Target, DUF6917 domain-containing protein: MIEDGDKRAVAGVLVKVLVHSRDDRGMRLEEFASRCVRQGEVHELVTTDHGVDDPRIDRVGFLGFTEISHGGVIDRGDEVHIGGEYVGKVLGFDACHFPNHYNILIHRDAPVTGEQIALTPESPVRFGVRG

Starting minibinder: SRLRRVLEHRFFKAIIDRLEKLVQENPGLTFRELSRKALKIAREYEREVRRAAPRRVRDWFLISKDDGLFLIEVVEHIKDKGVKPSYGNFDDPN

Predicted complex (target, then binder):
Amino acid sequence: MIEDGDKRAVAGVLVKVLVHSRDDRGMRLEEFASRCVRQGEVHELVTTDHGVDDPRIDRVGFLGFTEISHGGVIDRGDEVHIGGEYVGKVLGFDACHFPNHYNILIHRDAPVTGEQIALTPESPVRFGVRG
Amino acid sequence: SRLRRVLEHRFFKAIIDRLEKLVQENPGLTFRELSRKALKIAREYEREVRRAAPRRVRDWFLISKDDGLFLIEVVEHIKDKGVKPSYGNFDDPN
């Protein structure tokens, strides 16, 4: 049931821009479609053209690292906006080695790197609410 | 430090587990009612952990204002979806 009012957006700030891509990365989506994040956590943003049913996530473009400024729950399907621009939708999460970070996988028609879409440090990152 | 990150993670995981139980045991309560109870549970647990903790590490077990809002988002998720969102285990890869 959709309630009146909007879901509180999870927000972050891009702290590092990445420039690499891989065709053989070997990530695996975690079973769970939703993850908690807390303010101050730093997580990696990764784009892919793989889908939820793929057993391995090999084709990836790395966007960067985000520090969470407003915590909450990130859900599969949440829109991702960086610097006000739509980047893609959350696909899910790759198994992370705590305490460092999660890999937050973002679905697009083609993977891209942070450099390729001209991301800059300090760009605002938002999950779940159009920006 | 790595130890601090592990202990902070365990602290919040324990809170989230308690919030899941709260929501599951109280299907008739509104989101507003659940939110008030959730914050009370979280603050009571925070007090217990801080009282038992050595003085040097007590500041590792704090629920900031944003943490409170985060926990409310967790409650909303559990009520809306029927399952808690993943938070994972640092030392137990199950």

All structures and shifts in binding described here were computed by a model, and none was measured.

## Variant 1: D80R+F90P

The double change D80R+F90P ranked far better than the starting design in the prediction. In binder helix 3, D80 had made no stable contact, and R80 only grazed target K7. In the binder's C-terminal loop, F90 had rested against target F98, whereas P90 just brushed target H97 and Y102. The pose shifted, and binder E73 lost its packing against target G72. These light contacts did not explain so large a gain, and neither change could be credited alone. Both were carried forward as the working design.

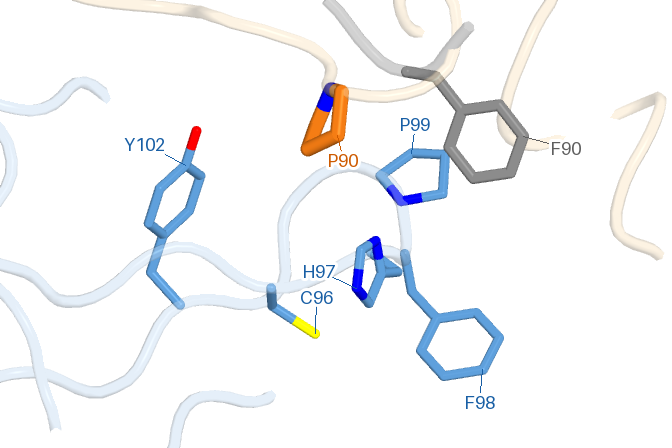
F90P near target H97, F98 and Y102, with the old side chain in gray, the new one in orange and target residues in blue. Each close-up shows one of several predicted models, with close polar atoms joined by dashes; some don't hold up in repeat predictions, and the text doesn't count them.

## Variant 2: A14G+R18M

Computed binding was essentially unchanged by A14G+R18M. Both positions lay in binder helix 1 and had no lasting contact with the target before or after. The pair was not kept.

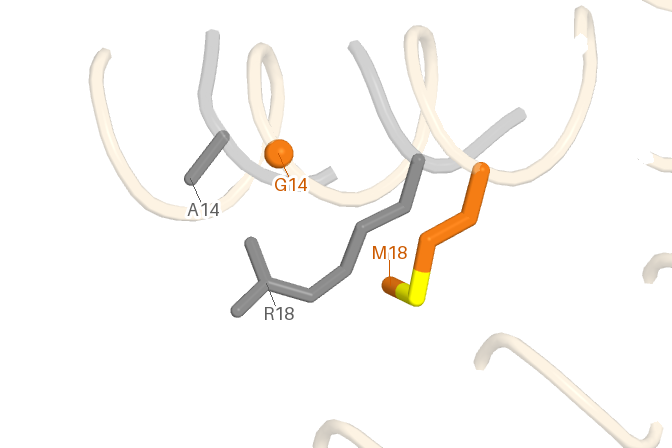
A14G+R18M, with no target residue near enough to be drawn.

## Variant 3: F12N

With F12N, predicted affinity was much lower. In binder helix 1, F12 had lain against target R38; N12 still touched that arginine and formed a hydrogen bond with it. An aromatic ring offers arginine a broad surface and a possible cation–π interaction, which a small amide probably could not replace. The working design retained F12.

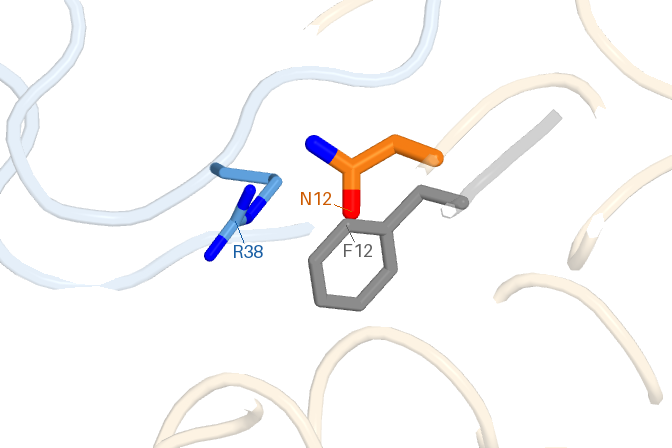
F12N beside target R38.

## Variant 4: F12E

F12E came out far behind the working design in the prediction. Glutamate could in principle have paired with target R38, but the model found no reliable binding pose, so new contacts could not be assigned. Together with F12N, this suggested that the ring mattered more here than a polar partner for the arginine. The change was dropped.

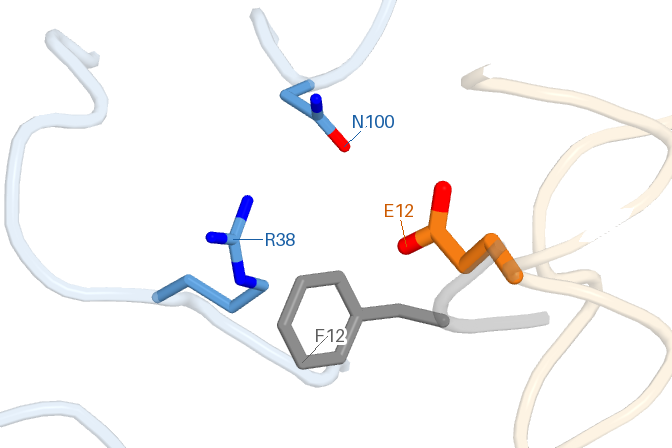
F12E overlaid on the earlier design's pose, with target R38 and N100.

## Variant 5: E76R

Computed binding went up with E76R. In binder helix 3, E76 had not engaged the target, whereas R76 packed against D6 and K7 in the target's N-terminal loop. Binder E73 also regained target G72, and binder R80 formed a salt bridge with target D4. A long, positive side chain plausibly suited this acidic stretch of the target, which includes E3, D4 and D6. E76R joined the working design.

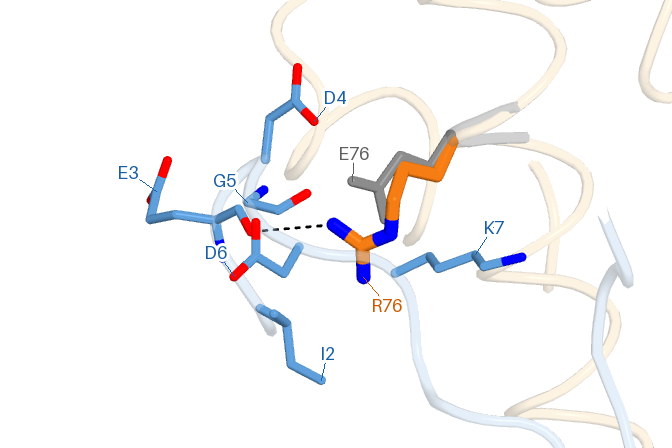
E76R with the target segment from I2 to K7.

## Variant 6: Y87R

Y87R ranked about level with the working design. In the binder loop, Y87 had packed against target C36 and R38. R87 kept both contacts, made backbone hydrogen bonds involving target R35 and C36, and formed a salt bridge with target E41. It also brought a positive charge close to target R38, which may have offset those additions. The tyrosine stayed.

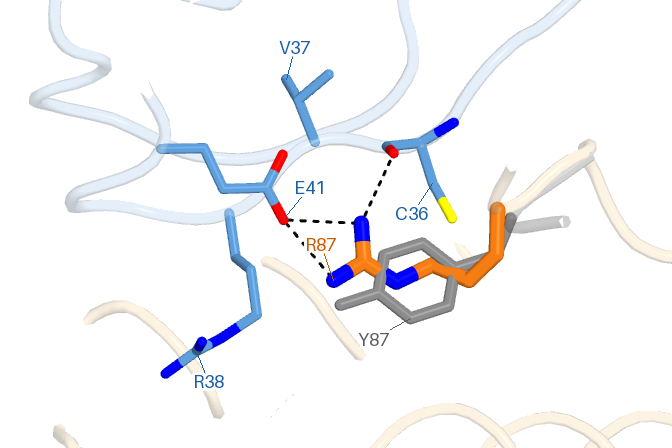
Y87R among target C36, V37, R38 and E41.

## Variant 7: R80E+S86N

By the model, R80E+S86N was about as likely to bind as the working design. Binder R80 had formed a salt bridge with target D4 and a hydrogen bond to the backbone of target G5; E80 held neither. In the binder loop, N86 preserved the serine's packing against target F32 and its backbone pairing with target strand residues S34 and C36, and added a hydrogen bond to target R35. Either both changes mattered little or their effects cancelled. Neither was retained.

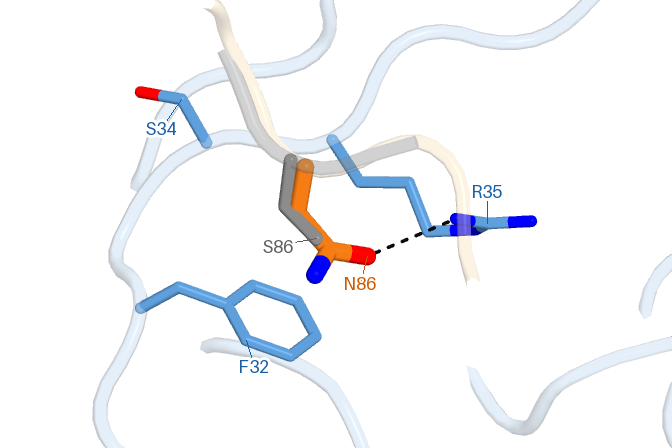
S86N next to target F32, S34 and R35.

## Variant 8: F31I+D66A

Predicted affinity was lower for F31I+D66A. In binder helix 2, I31 touched target D4 as F31 had. In helix 3, D66 had formed a salt bridge with target R8, a hydrogen bond to the backbone of target G71, and contacts with target Q39 and H70; A66 kept only the Q39 contact. Binder R80 also lost its salt bridge to target D4, while binder P90 gained contacts with target A95 and F98. Removal of the D66 carboxylate seemed the likelier cause, although the two changes were not separated. The pair was set aside.

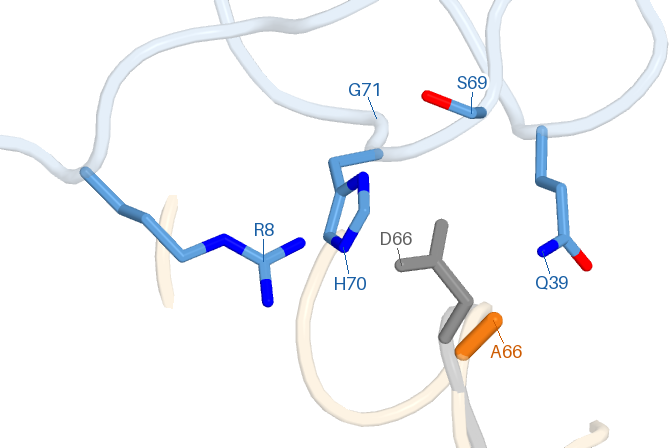
D66A with target R8, Q39, H70 and G71.

## Variant 9: D66Y

D66Y ranked far worse, and the model could not place the binder with confidence. Tyrosine lacks the charge that had paired with target R8, and its ring may have been too large for the space beside target Q39, H70 and G71. Both substitutions at this position were consistent with a need for a compact acidic residue, and D66 remained.

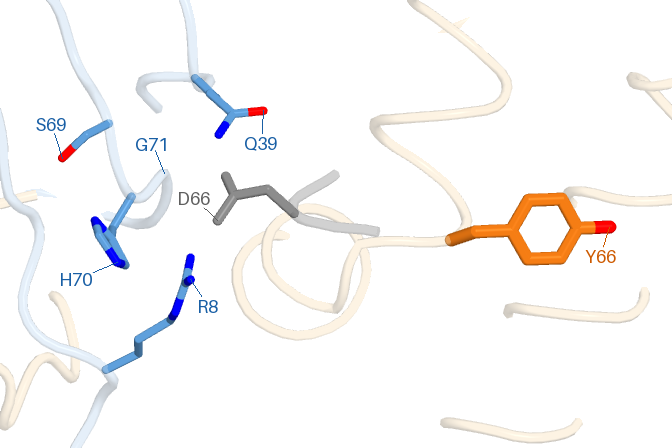
D66Y superimposed on the earlier design's pose, near target R8, Q39, H70 and G71.

## Variant 10: D92E

The change D92E made no appreciable difference to computed binding. Near the end of the binder's C-terminal loop, neither acidic residue held a contact with the target. The working design was left as it was.

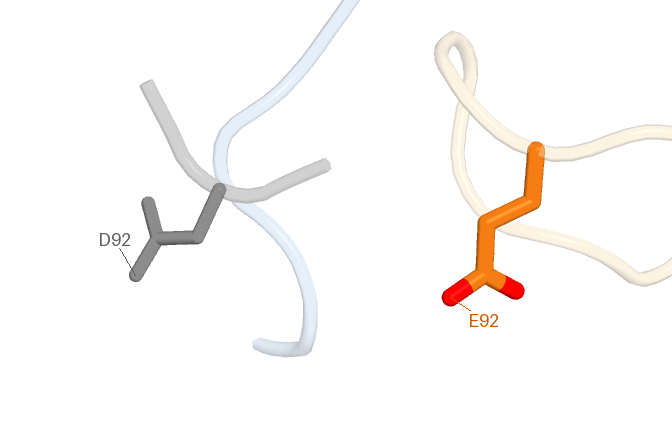
D92E with the old binder laid onto the new pose and no target residue within drawing range.

## Variant 11: Y87D

Predicted affinity held roughly steady with Y87D. Binder D87 gave up the tyrosine's packing against target C36 and R38 and made a backbone hydrogen bond to target R35, while binder G88 lost its own bond to that residue. Binder P90 gained a contact with target F98. Since both arginine and aspartate were tolerated, the side chain at position 87 appeared to contribute little. Y87D was not adopted.

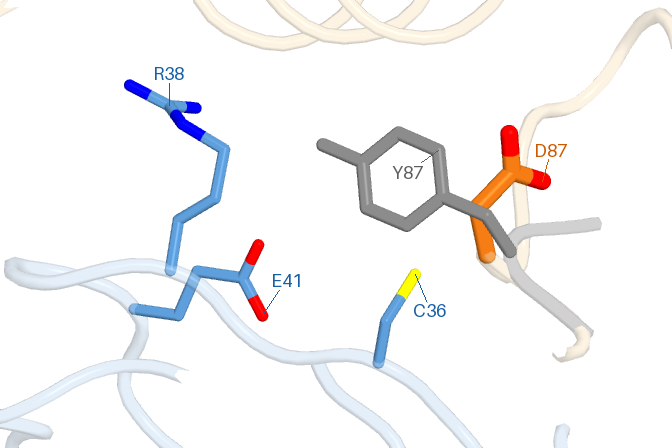
Y87D alongside target C36, R38 and E41.

## Variant 12: S35T+R76G

S35T+R76G made the design much less likely to bind, by the model, and no dependable pose emerged. S35, in binder helix 2, had made no regular contact with the target, whereas binder R76 had lain against target D6 and K7. Glycine removed that side chain and, being a poor helix former, may also have loosened helix 3. An effect of S35T could not be excluded, and both changes were discarded.

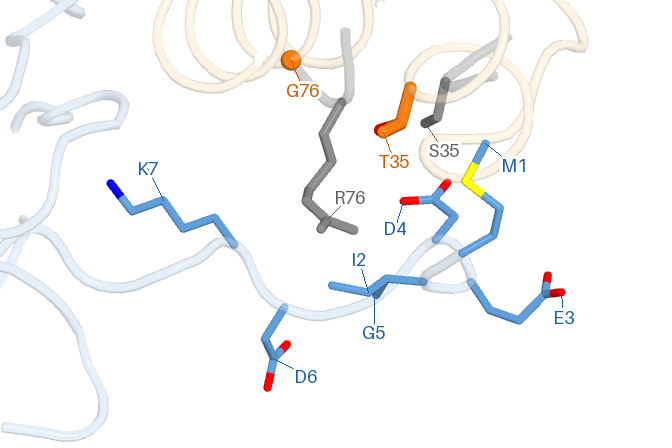
S35T+R76G placed on the earlier design's pose, with target residues M1 to K7.

## Variant 13: G88V

G88V came out ahead in the prediction. In the binder loop, G88 had made a backbone hydrogen bond to target R35. V88 instead made one to target Y102 and packed against target F32. Binder P90 also settled against Y102, while binder R80 lost its salt bridge with target D4. Valine probably helped by presenting a nonpolar surface to the aromatic F32, and perhaps by restricting a flexible loop. The change entered the working design.

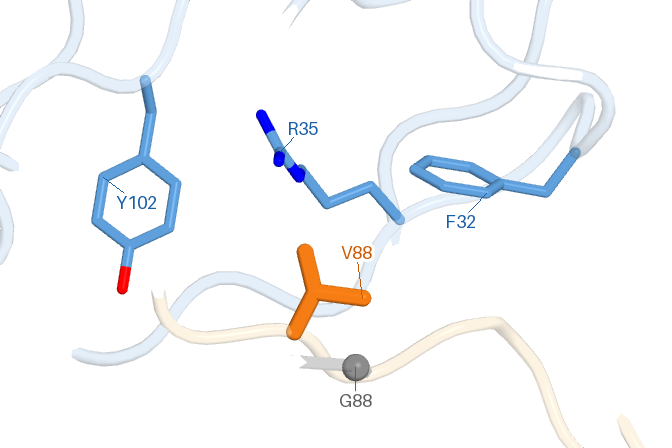
G88V with target F32, R35 and Y102.

## Variant 14: L39W+E73M

Computed binding went down with L39W+E73M. Position 39, in binder helix 2, had no persistent target contact with either side chain. In helix 3, E73 had packed against target K7, R8 and G72 and formed a hydrogen bond to the R8 backbone. M73 kept K7 and R8 and reached target I2, but lost G72 and the hydrogen bond; binder F31 moved from target D4 to G5. Losing a carboxylate beside two basic residues was a plausible cause, though L39W was not tested alone. Neither change was carried forward.

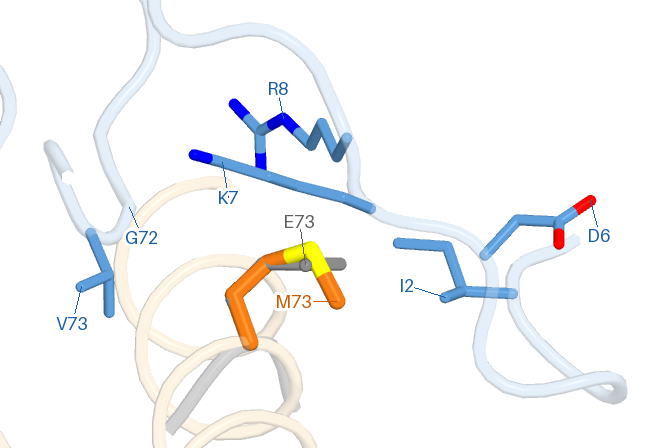
E73M amid target I2, K7, R8 and G72.

## Variant 15: F31L

F31L left the ranking about the same. In binder helix 2, F31 had rested on target D4, while L31 only skimmed target E3. The ring's contact with this polar loop therefore seemed dispensable, but the working design kept F31.

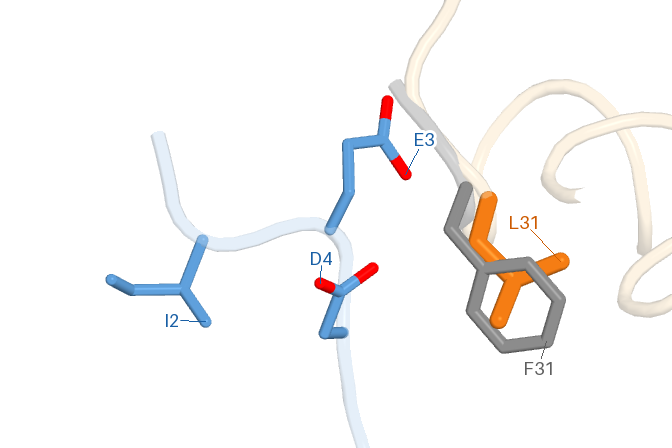
F31L near target I2, E3 and D4.

## Variant 16: E73W

For E73W, predicted affinity was far lower. Binder W73 still touched target K7 and R8 but lost the contact with target G72 and the hydrogen bond to the R8 backbone, as methionine had. Binder R76 also lost its packing against target D6, and binder F31 gained target G5. This single change supported a role for the glutamate's charge and hydrogen bonding, with the bulk of tryptophan possibly adding to the cost. E73 was retained.

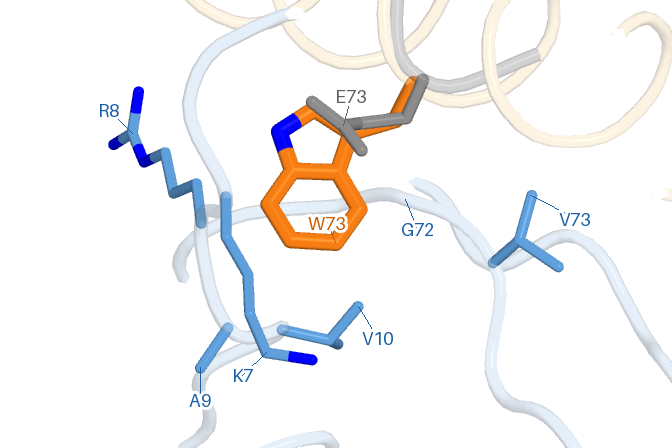
E73W surrounded by target K7, R8, G72 and V73.

## Final design

The best design overall carried E76R+D80R+G88V+F90P. It ranked far better than the start, and its interface was predicted with confidence.

Final sequence: SRLRRVLEHRFFKAIIDRLEKLVQENPGLTFRELSRKALKIAREYEREVRRAAPRRVRDWFLISKDDGLFLIEVVRHIKRKGVKPSYVNPDDPN

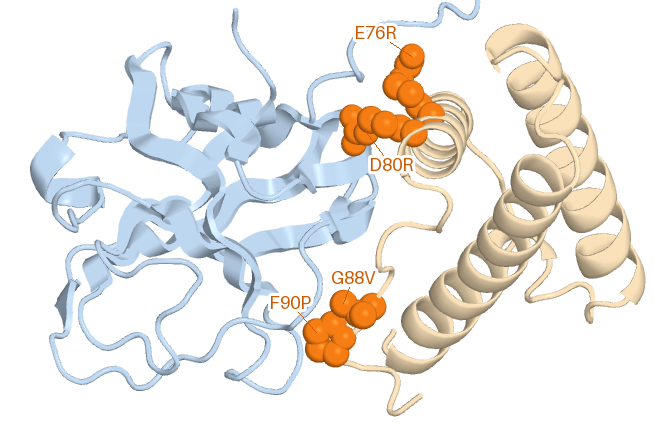
The whole final complex, with the target in pale blue, the binder in pale orange and the side chains that differ from the start as orange spheres.

## What the predictions favored

Binder helix 3 carried much of the modelled interface. The predictions favored acidic residues at binder positions 66 and 73, both engaging target R8, and arginine at 76 beside the target's acidic N-terminal loop. Binder R80 finished in a salt bridge with target D75, but its own contribution was never isolated. Binder F70 covered target C36, V37, R38, G71 and G72, binder D67 paired with target R38, and binder H77 touched target V73; these three were not varied, so their importance was inferred from contacts alone.

Outside that helix, the model preferred an aromatic ring at binder position 12 against target R38, and valine over glycine at 88 against target F32. The binder loop paired with the target strand at S34 and C36 through the backbone of position 86, and reached target Y102 through positions 88 to 90. Binder positions 14, 18, 31, 87 and 92 accepted substitutions with little predicted effect.

The predictions argued against asparagine or glutamate at binder position 12 and against bulky aromatics at 66 or 73. On the weaker evidence of paired changes, they also disfavored alanine at 66, methionine at 73 and glycine at 76.